The target is the bacterial enzyme holo-[acyl-carrier-protein] synthase: MVVGVGIDICENDRISEMLGKYKERFLNRVFTPEEVSYCLKKKDPIPHLAARFAVKEAFIKALGMRRDLTISYRDVGLKGSEGKKDIHVTGKLAEMLETKTVSSVHFSISHARDYSNACVILERG

The starting binder is a nanobody, numbered sequentially along its chain: QVQLQESGGGLVQPGGSLRLSCAASGTISPRDDLGWYRQAPGKERELVASISSVDLTDYAESVEGRFTISRDNVKNTLYLQMNSLKPEDTAMYYCRDENTKSWGQGTQVTVSS

The predicted pose of the binder on its target:
Amino acid sequence: MVVGVGIDICENDRISEMLGKYKERFLNRVFTPEEVSYCLKKKDPIPHLAARFAVKEAFIKALGMRRDLTISYRDVGLKGSEGKKDIHVTGKLAEMLETKTVSSVHFSISHARDYSNACVILERG
Amino acid sequence: QVQLQESGGGLVQPGGSLRLSCAASGTISPRDDLGWYRQAPGKERELVASISSVDLTDYAESVEGRFTISRDNVKNTLYLQMNSLKPEDTAMYYCRDENTKSWGQGTQVTVSS
Repeated sequence: MVVGVGIDICENDRISEMLGKYKERFLNRVFTPEEVSYCLKKKDPIPHLAARFAVKEAFIKALGMRRDLTISYRDVGLKGSEGKKDIHVTGKLAEMLETKTVSSVHFSISHARDYSNACVILERG
Repeated sequence: QVQLQESGGGLVQPGGSLRLSCAASGTISPRDDLGWYRQAPGKERELVASISSVDLTDYAESVEGRFTISRDNVKNTLYLQMNSLKPEDTAMYYCRDENTKSWGQGTQVTVSS
């Protein structure tokens, strides 16, 4: 049973601008160390960072949440290598998955020249 | 069109505190960068504090450590907590949505010596 669906589209330039202005402060606020390490190894890190930001936003939308002060973007992120990526959830967001009895989290990401997007589906049972 | 309205200004003694609020009549986007500015008589309007869409903050050197910017996306409200106020903080304070370039009407803060 699907209990949540979230989609987000992220402009790659938005990520580039935030990284340029805030540098490591942006990376450390939004991304896990594993996500940073993975993305910075790419020839162009920006679309990869944007896709992961879109995953975080899509996940929050799928939970039916408005963003507030208790939510950390680092509590949801991608782990794994090319072709075998998994979404990992910790902290407050993991507690909410348990409260909603979510048994499965599905995702997909895509890139274009100017945009990156993500879809997240939450299932129960 | 978004309309911004500041409140919380007033007269306070040096060392005192005030909390400014900025409410929007429309919906402030969670992706908008927001800022507090001030303008003293005869001076140019200057940025006091800014907050990004992911809650990264920056402050003017003159207020760092004394002022705190924050926002509540549920109430669509931007805040500026001002502590240890000094006479040089006397100014009209404005909020701004940096994406729409919308300004509030301002709230006067006066710190009497």

The site is largely helical. The binder's CDR2 loop lies against target M18, Y22, F26, V30, F53 and Y73, bordered by target R14, R25 and R29, while binder R31 in CDR1 forms a salt bridge with target D8. All structures and effects here come from prediction, and none has been confirmed by experiment. Each trial makes a swap in the template, the best design so far.

Problem: Binder S52 in CDR2 rests against target Y22. Hypothetically, would S52L make predicted binding worse or better?

Solution: Worse. No reliable complex emerges, so the cause is uncertain. Leucine may be a poor substitute for a small, polar side chain here.

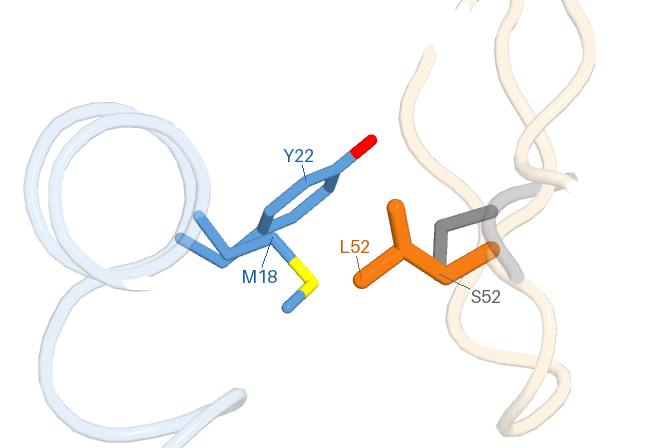
S52L near target M18 and Y22, with the old side chain gray, the new one orange and target residues blue. Each close-up shows one of several predicted models, with close polar atoms joined by dashes; the text goes by what most predictions agree on, which may be fewer bonds.

Problem: Binder L56 in CDR2 nestles among target Y22, R25, F26 and R29. Does L56F weaken or strengthen the modelled association?

Solution: It weakens it, and the binder's placement becomes uncertain. A rigid ring may not fit the space that leucine fills.

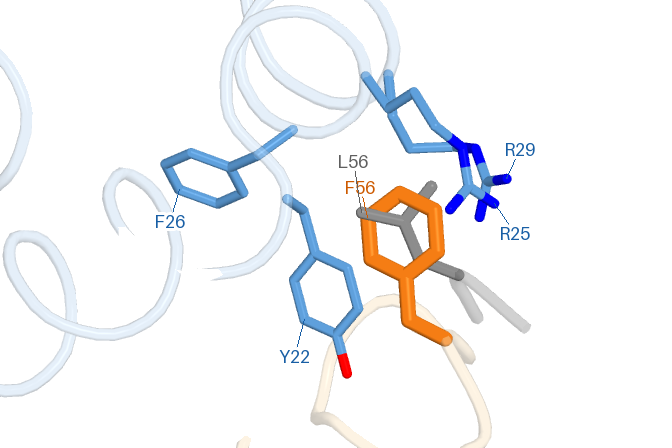
L56F with target Y22, R25, F26 and R29.

Problem: Binder D33 in CDR1 has no lasting contact with the target. Is D33I predicted to outperform the template?

Solution: No, they perform alike. Isoleucine reaches target K21, but that contact apparently adds little, and the template keeps D33.

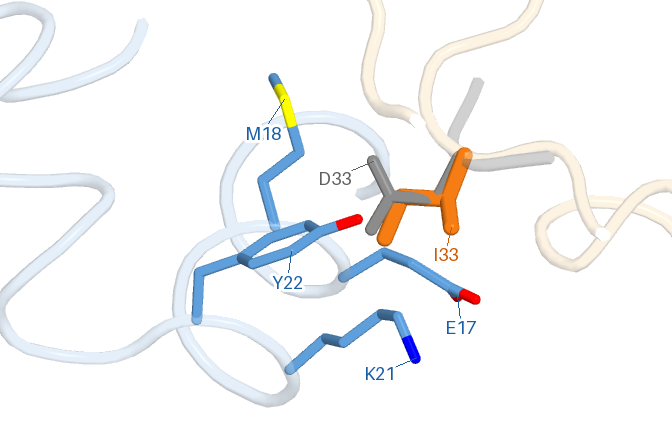
D33I with target E17, M18, K21 and Y22, the old binder overlaid on the new pose.

Problem: Binder V54 in CDR2 touches target M18, V30, F53 and Y73, and its backbone hydrogen-bonds to target R29. Would V54E leave predicted binding unaffected?

Solution: No, it drops sharply, with no dependable pose. Burying a charge in this hydrophobic pocket is probably costly.

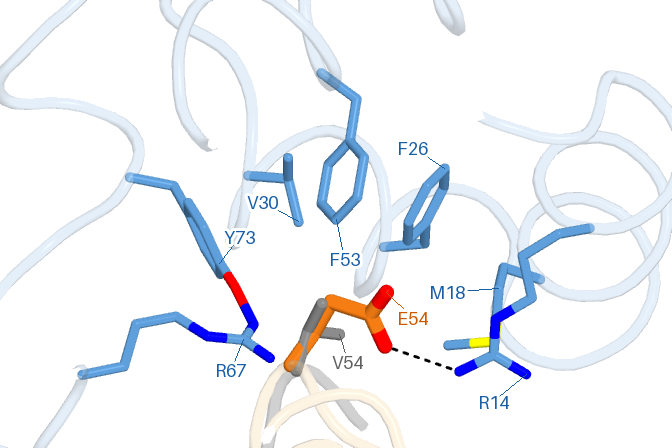
V54E with target M18, V30, F53 and Y73.

Problem: Would S52H, at the binder serine beside target Y22, make predicted binding worse or better?

Solution: Much worse. The model cannot place the binder with confidence. Histidine is polar, but its ring may crowd this spot.

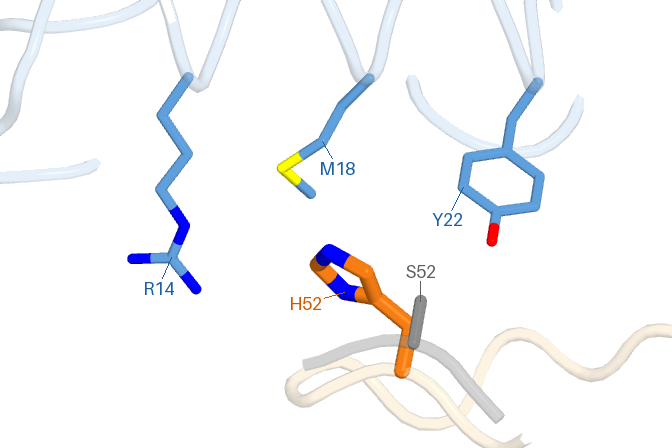
S52H with target R14, M18 and Y22.

Problem: S52A removes only the hydroxyl from the binder residue touching target Y22. Does it weaken or strengthen the computed association?

Solution: It weakens it, leaving no trustworthy pose. Bulk therefore cannot be the whole story at this position. The hydroxyl may support the loop's shape, although serine shows no hydrogen bond to the target.

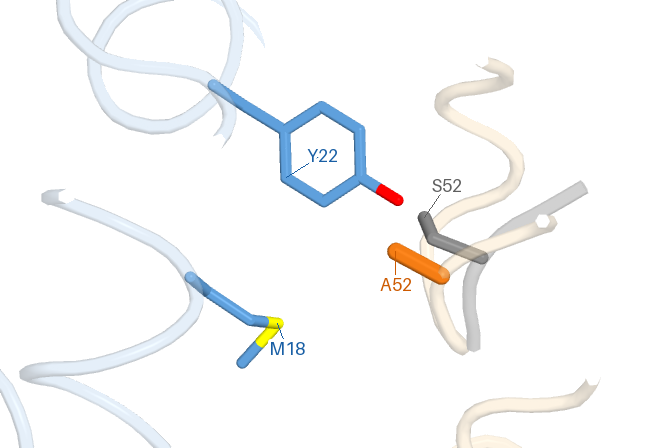
S52A with target M18 and Y22.

Problem: Binder P30 in CDR1 just grazes target R67. Is P30A expected to outperform the template?

Solution: No, they are about level, and P30 stays. Alanine settles against target R67, which suggests that this contact does not need proline's rigid ring.

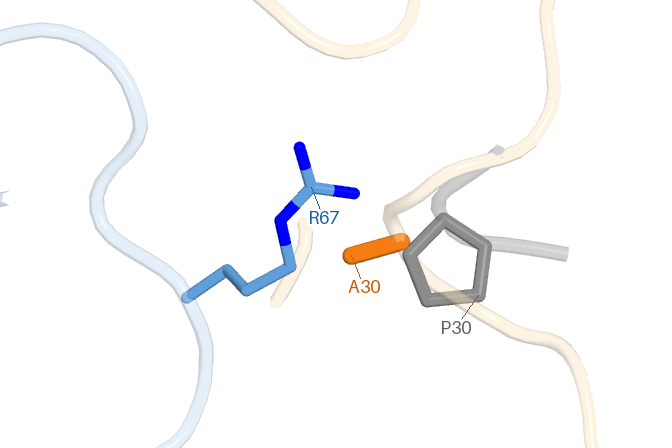
P30A with target R67.

Problem: S52I puts a branched hydrophobic side chain where the binder's serine meets target Y22. Would predicted binding be unaffected?

Solution: No, it falls steeply, and no convincing complex forms. Losing the hydroxyl while adding bulk near the backbone may be doubly disruptive.

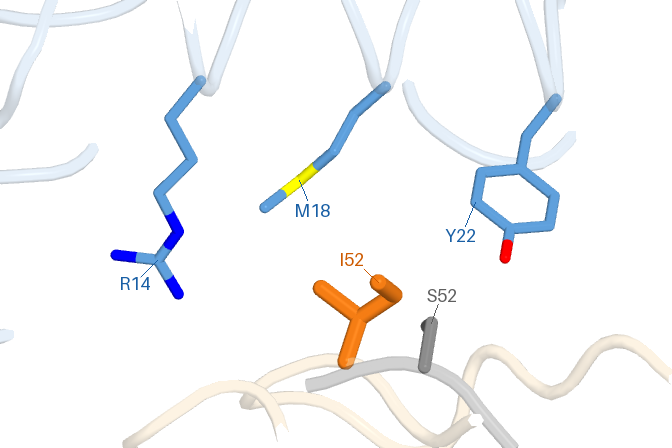
S52I with target R14, M18 and Y22.

Problem: Binder D58 in CDR2 forms a salt bridge with target R25. Hypothetically, would D58S make modelled binding worse or better?

Solution: Neither, so D58 stays. The pose shifts and serine meets target Y22. Binder S29 and R31 gain hydrogen bonds to target R66, though R31 also nears its like charge, and binder V54 loses target F53. These gains and losses may cancel.

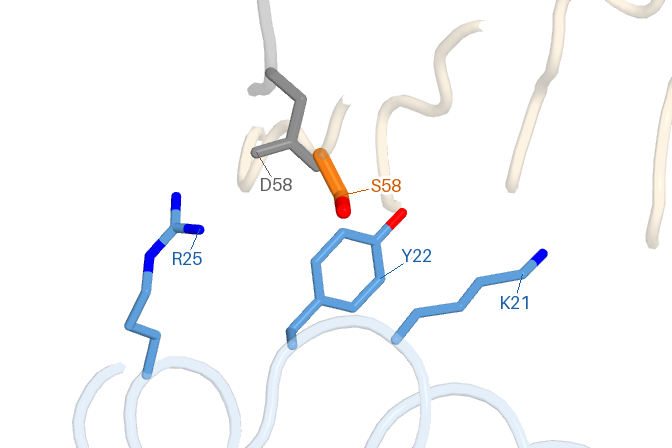
D58S with target K21, Y22 and R25.

Problem: S52M offers a long, flexible side chain in place of the binder serine against target Y22. Does it weaken or strengthen the predicted association?

Solution: It weakens it. Methionine reaches target M18, Y22 and F26, and binder S50 gains a hydrogen bond to target Y22. But the binder shifts, perhaps into a poorer overall fit despite the added contacts.

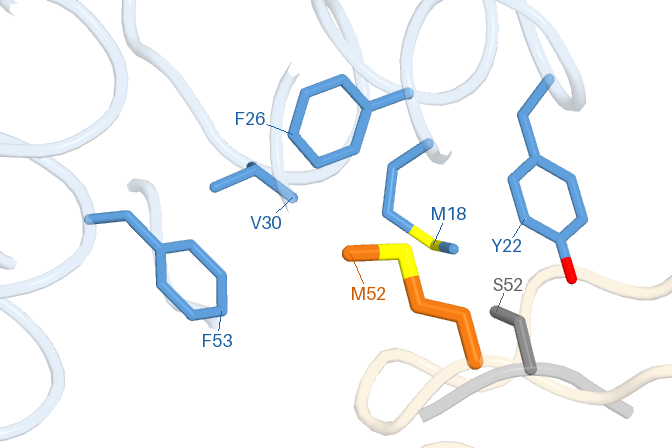
S52M with target M18, Y22, F26, V30 and F53.

Problem: Binder S53 in CDR2 hydrogen-bonds to target R14. Does S53Y outperform the template in predicted binding?

Solution: Yes, and it becomes the template. Tyrosine lies against target R14, M18 and F53, probably covering hydrophobic surface that serine left open. Binder S52 now touches target M18, while target R14 gains a salt bridge from binder D33 and a hydrogen bond from the backbone of binder R31.

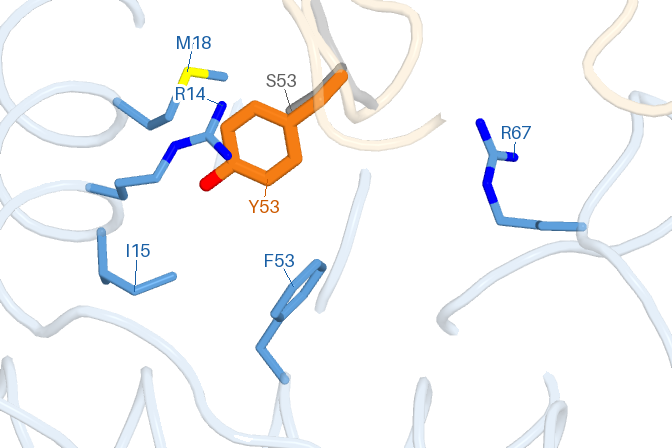
S53Y with target R14, I15, M18, F53 and R67.

Problem: With Y53 in place, binder S52 contacts target M18. Would S52M now leave computed binding unaffected?

Solution: No, it drops greatly, with no credible pose. The neighboring tyrosine may leave methionine even less room than before.

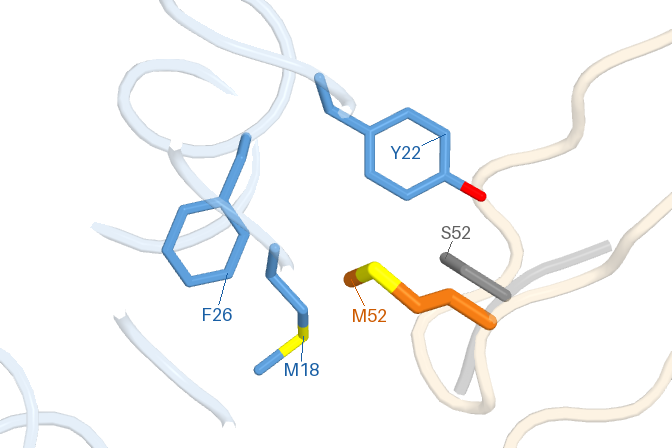
S52M with target M18, Y22 and F26.

Problem: Binder N99 in CDR3 only brushes target R14. Would N99R make predicted binding worse or better?

Solution: Neither, and N99 stays. Binder V54 gains contact with target R29, but the new arginine finds no stable partner, so its charge seems to go unused.

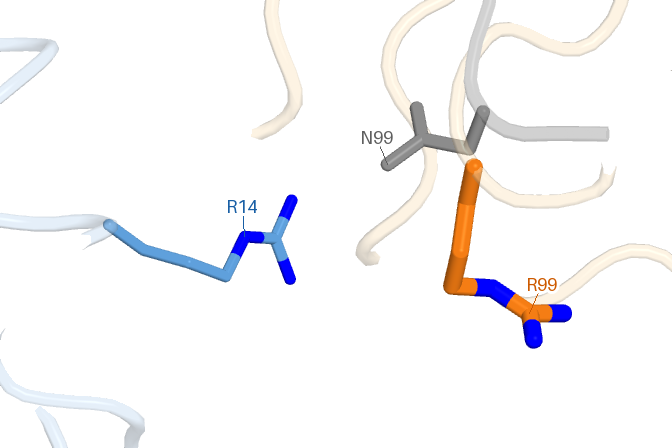
N99R with target R14.

Problem: Binder Y53 sits against target R14, M18 and F53. Does Y53V weaken or strengthen the modelled association?

Solution: It weakens it greatly. Valine only skims target R14, F53, E57 and Y73. Binder S52 loses target M18, and binder V54 loses target F26 and F53. New contacts, including a salt bridge from binder R31 to target E57, fail to compensate. Hydrophobic character without tyrosine's reach appears insufficient.

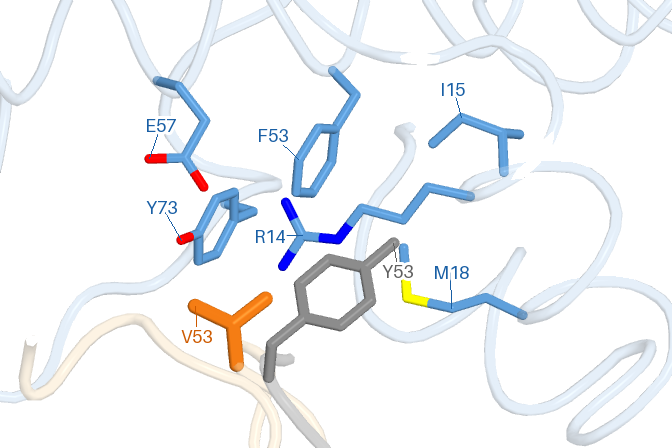
Y53V with target R14, M18, F53, E57 and Y73.

Problem: Y53E replaces the binder ring that meets target R14, M18 and F53 with an acid. Is it predicted to outperform the template?

Solution: No, it underperforms. Glutamate forms a salt bridge with target R14, touches target M18 and hydrogen-bonds through its backbone to target R67. However, contact with target F53 is gone, and binder S52 and V54 lose target M18 and F26, respectively. Aromatic packing seems worth more here than a charge pair.

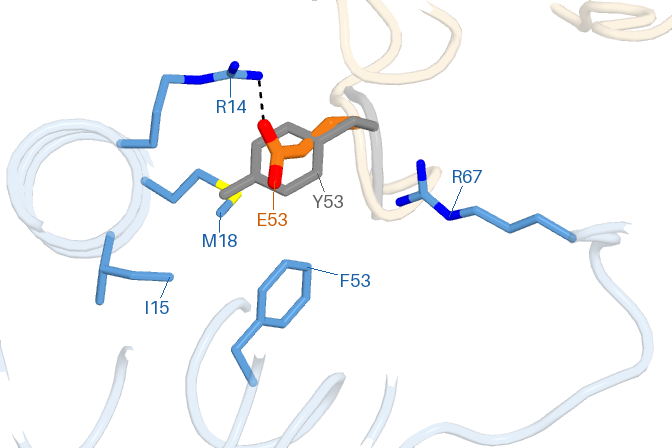
Y53E with target R14, M18, F53 and R67.

Problem: In the Y53 template, binder D33 forms a salt bridge with target R14. Would D33I leave predicted binding unaffected?

Solution: No, it rises, and S53Y+D33I becomes the template. Isoleucine lies against target M18 and K21. Binder D32 takes over the bridge to target R14, although binder Y53 loses touch with that arginine, and binder N99 gains a hydrogen bond to target E17. This swap was neutral before S53Y, so the tyrosine probably positions CDR1 to benefit from it.

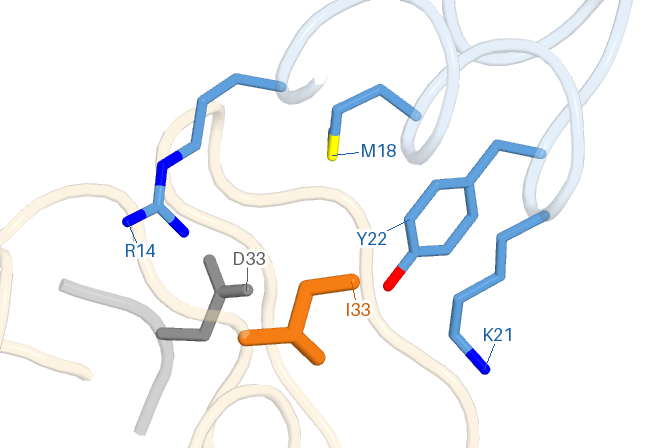
D33I with target R14, M18, K21 and Y22.

Problem: Binder N99 now hydrogen-bonds to target E17. Hypothetically, would N99R make predicted binding worse or better?

Solution: Better, and the swap is kept. Arginine forms salt bridges with target E11, D13 and E17, which apparently outweigh its contact with the like-charged target R14. Only D33I separates this from the earlier, neutral trial of N99R, so it likely brings the acidic patch within reach.

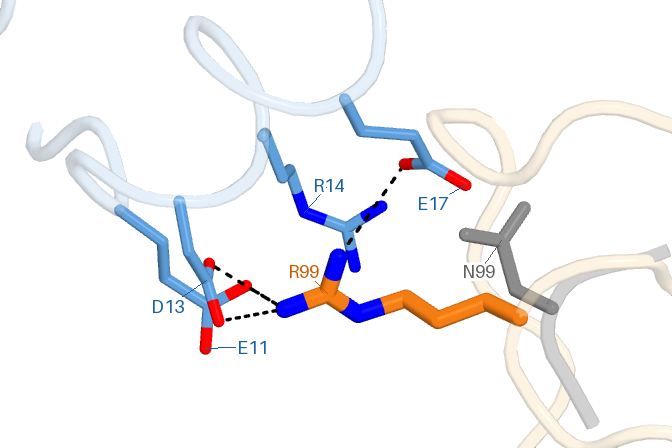
N99R with target E11, D13, R14 and E17.

The best design, S53Y+D33I+N99R, has a confidently modelled interface and is predicted to bind far better than the start: QVQLQESGGGLVQPGGSLRLSCAASGTISPRDILGWYRQAPGKERELVASISYVDLTDYAESVEGRFTISRDNVKNTLYLQMNSLKPEDTAMYYCRDERTKSWGQGTQVTVSS

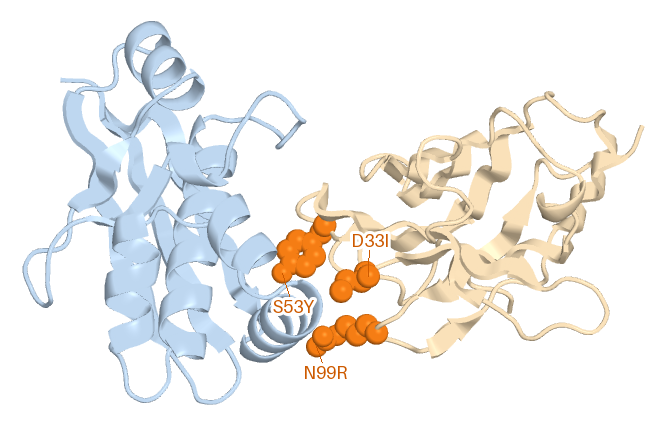
The final complex, with the target pale blue, the binder pale orange and the changed side chains as orange spheres.

For this target, the predictions favor a hydrophobic center carried by CDR2: an aromatic residue at binder position 53 against target M18 and F53, valine at 54 near target V30 and Y73, and leucine at 56 beside target Y22 and F26. Backbone hydrogen bonds from this loop to target R25 and R29 accompany the packing. Position 52 favors serine over every replacement tried, even alanine.

Around that center, they favor binder R31 paired with target D8 and binder D32 with target R14. A hydrophobic residue at 33 helps once Y53 is present, and arginine at 99 engages target E11, D13 and E17 once I33 joins it, so a neutral swap is worth retesting after the template changes. Binder positions 30 and 58 each tolerate the small residue tried. The predictions argue against replacing binder S52, putting valine at 53, placing an acid at 53 or 54, or enlarging 56 to phenylalanine.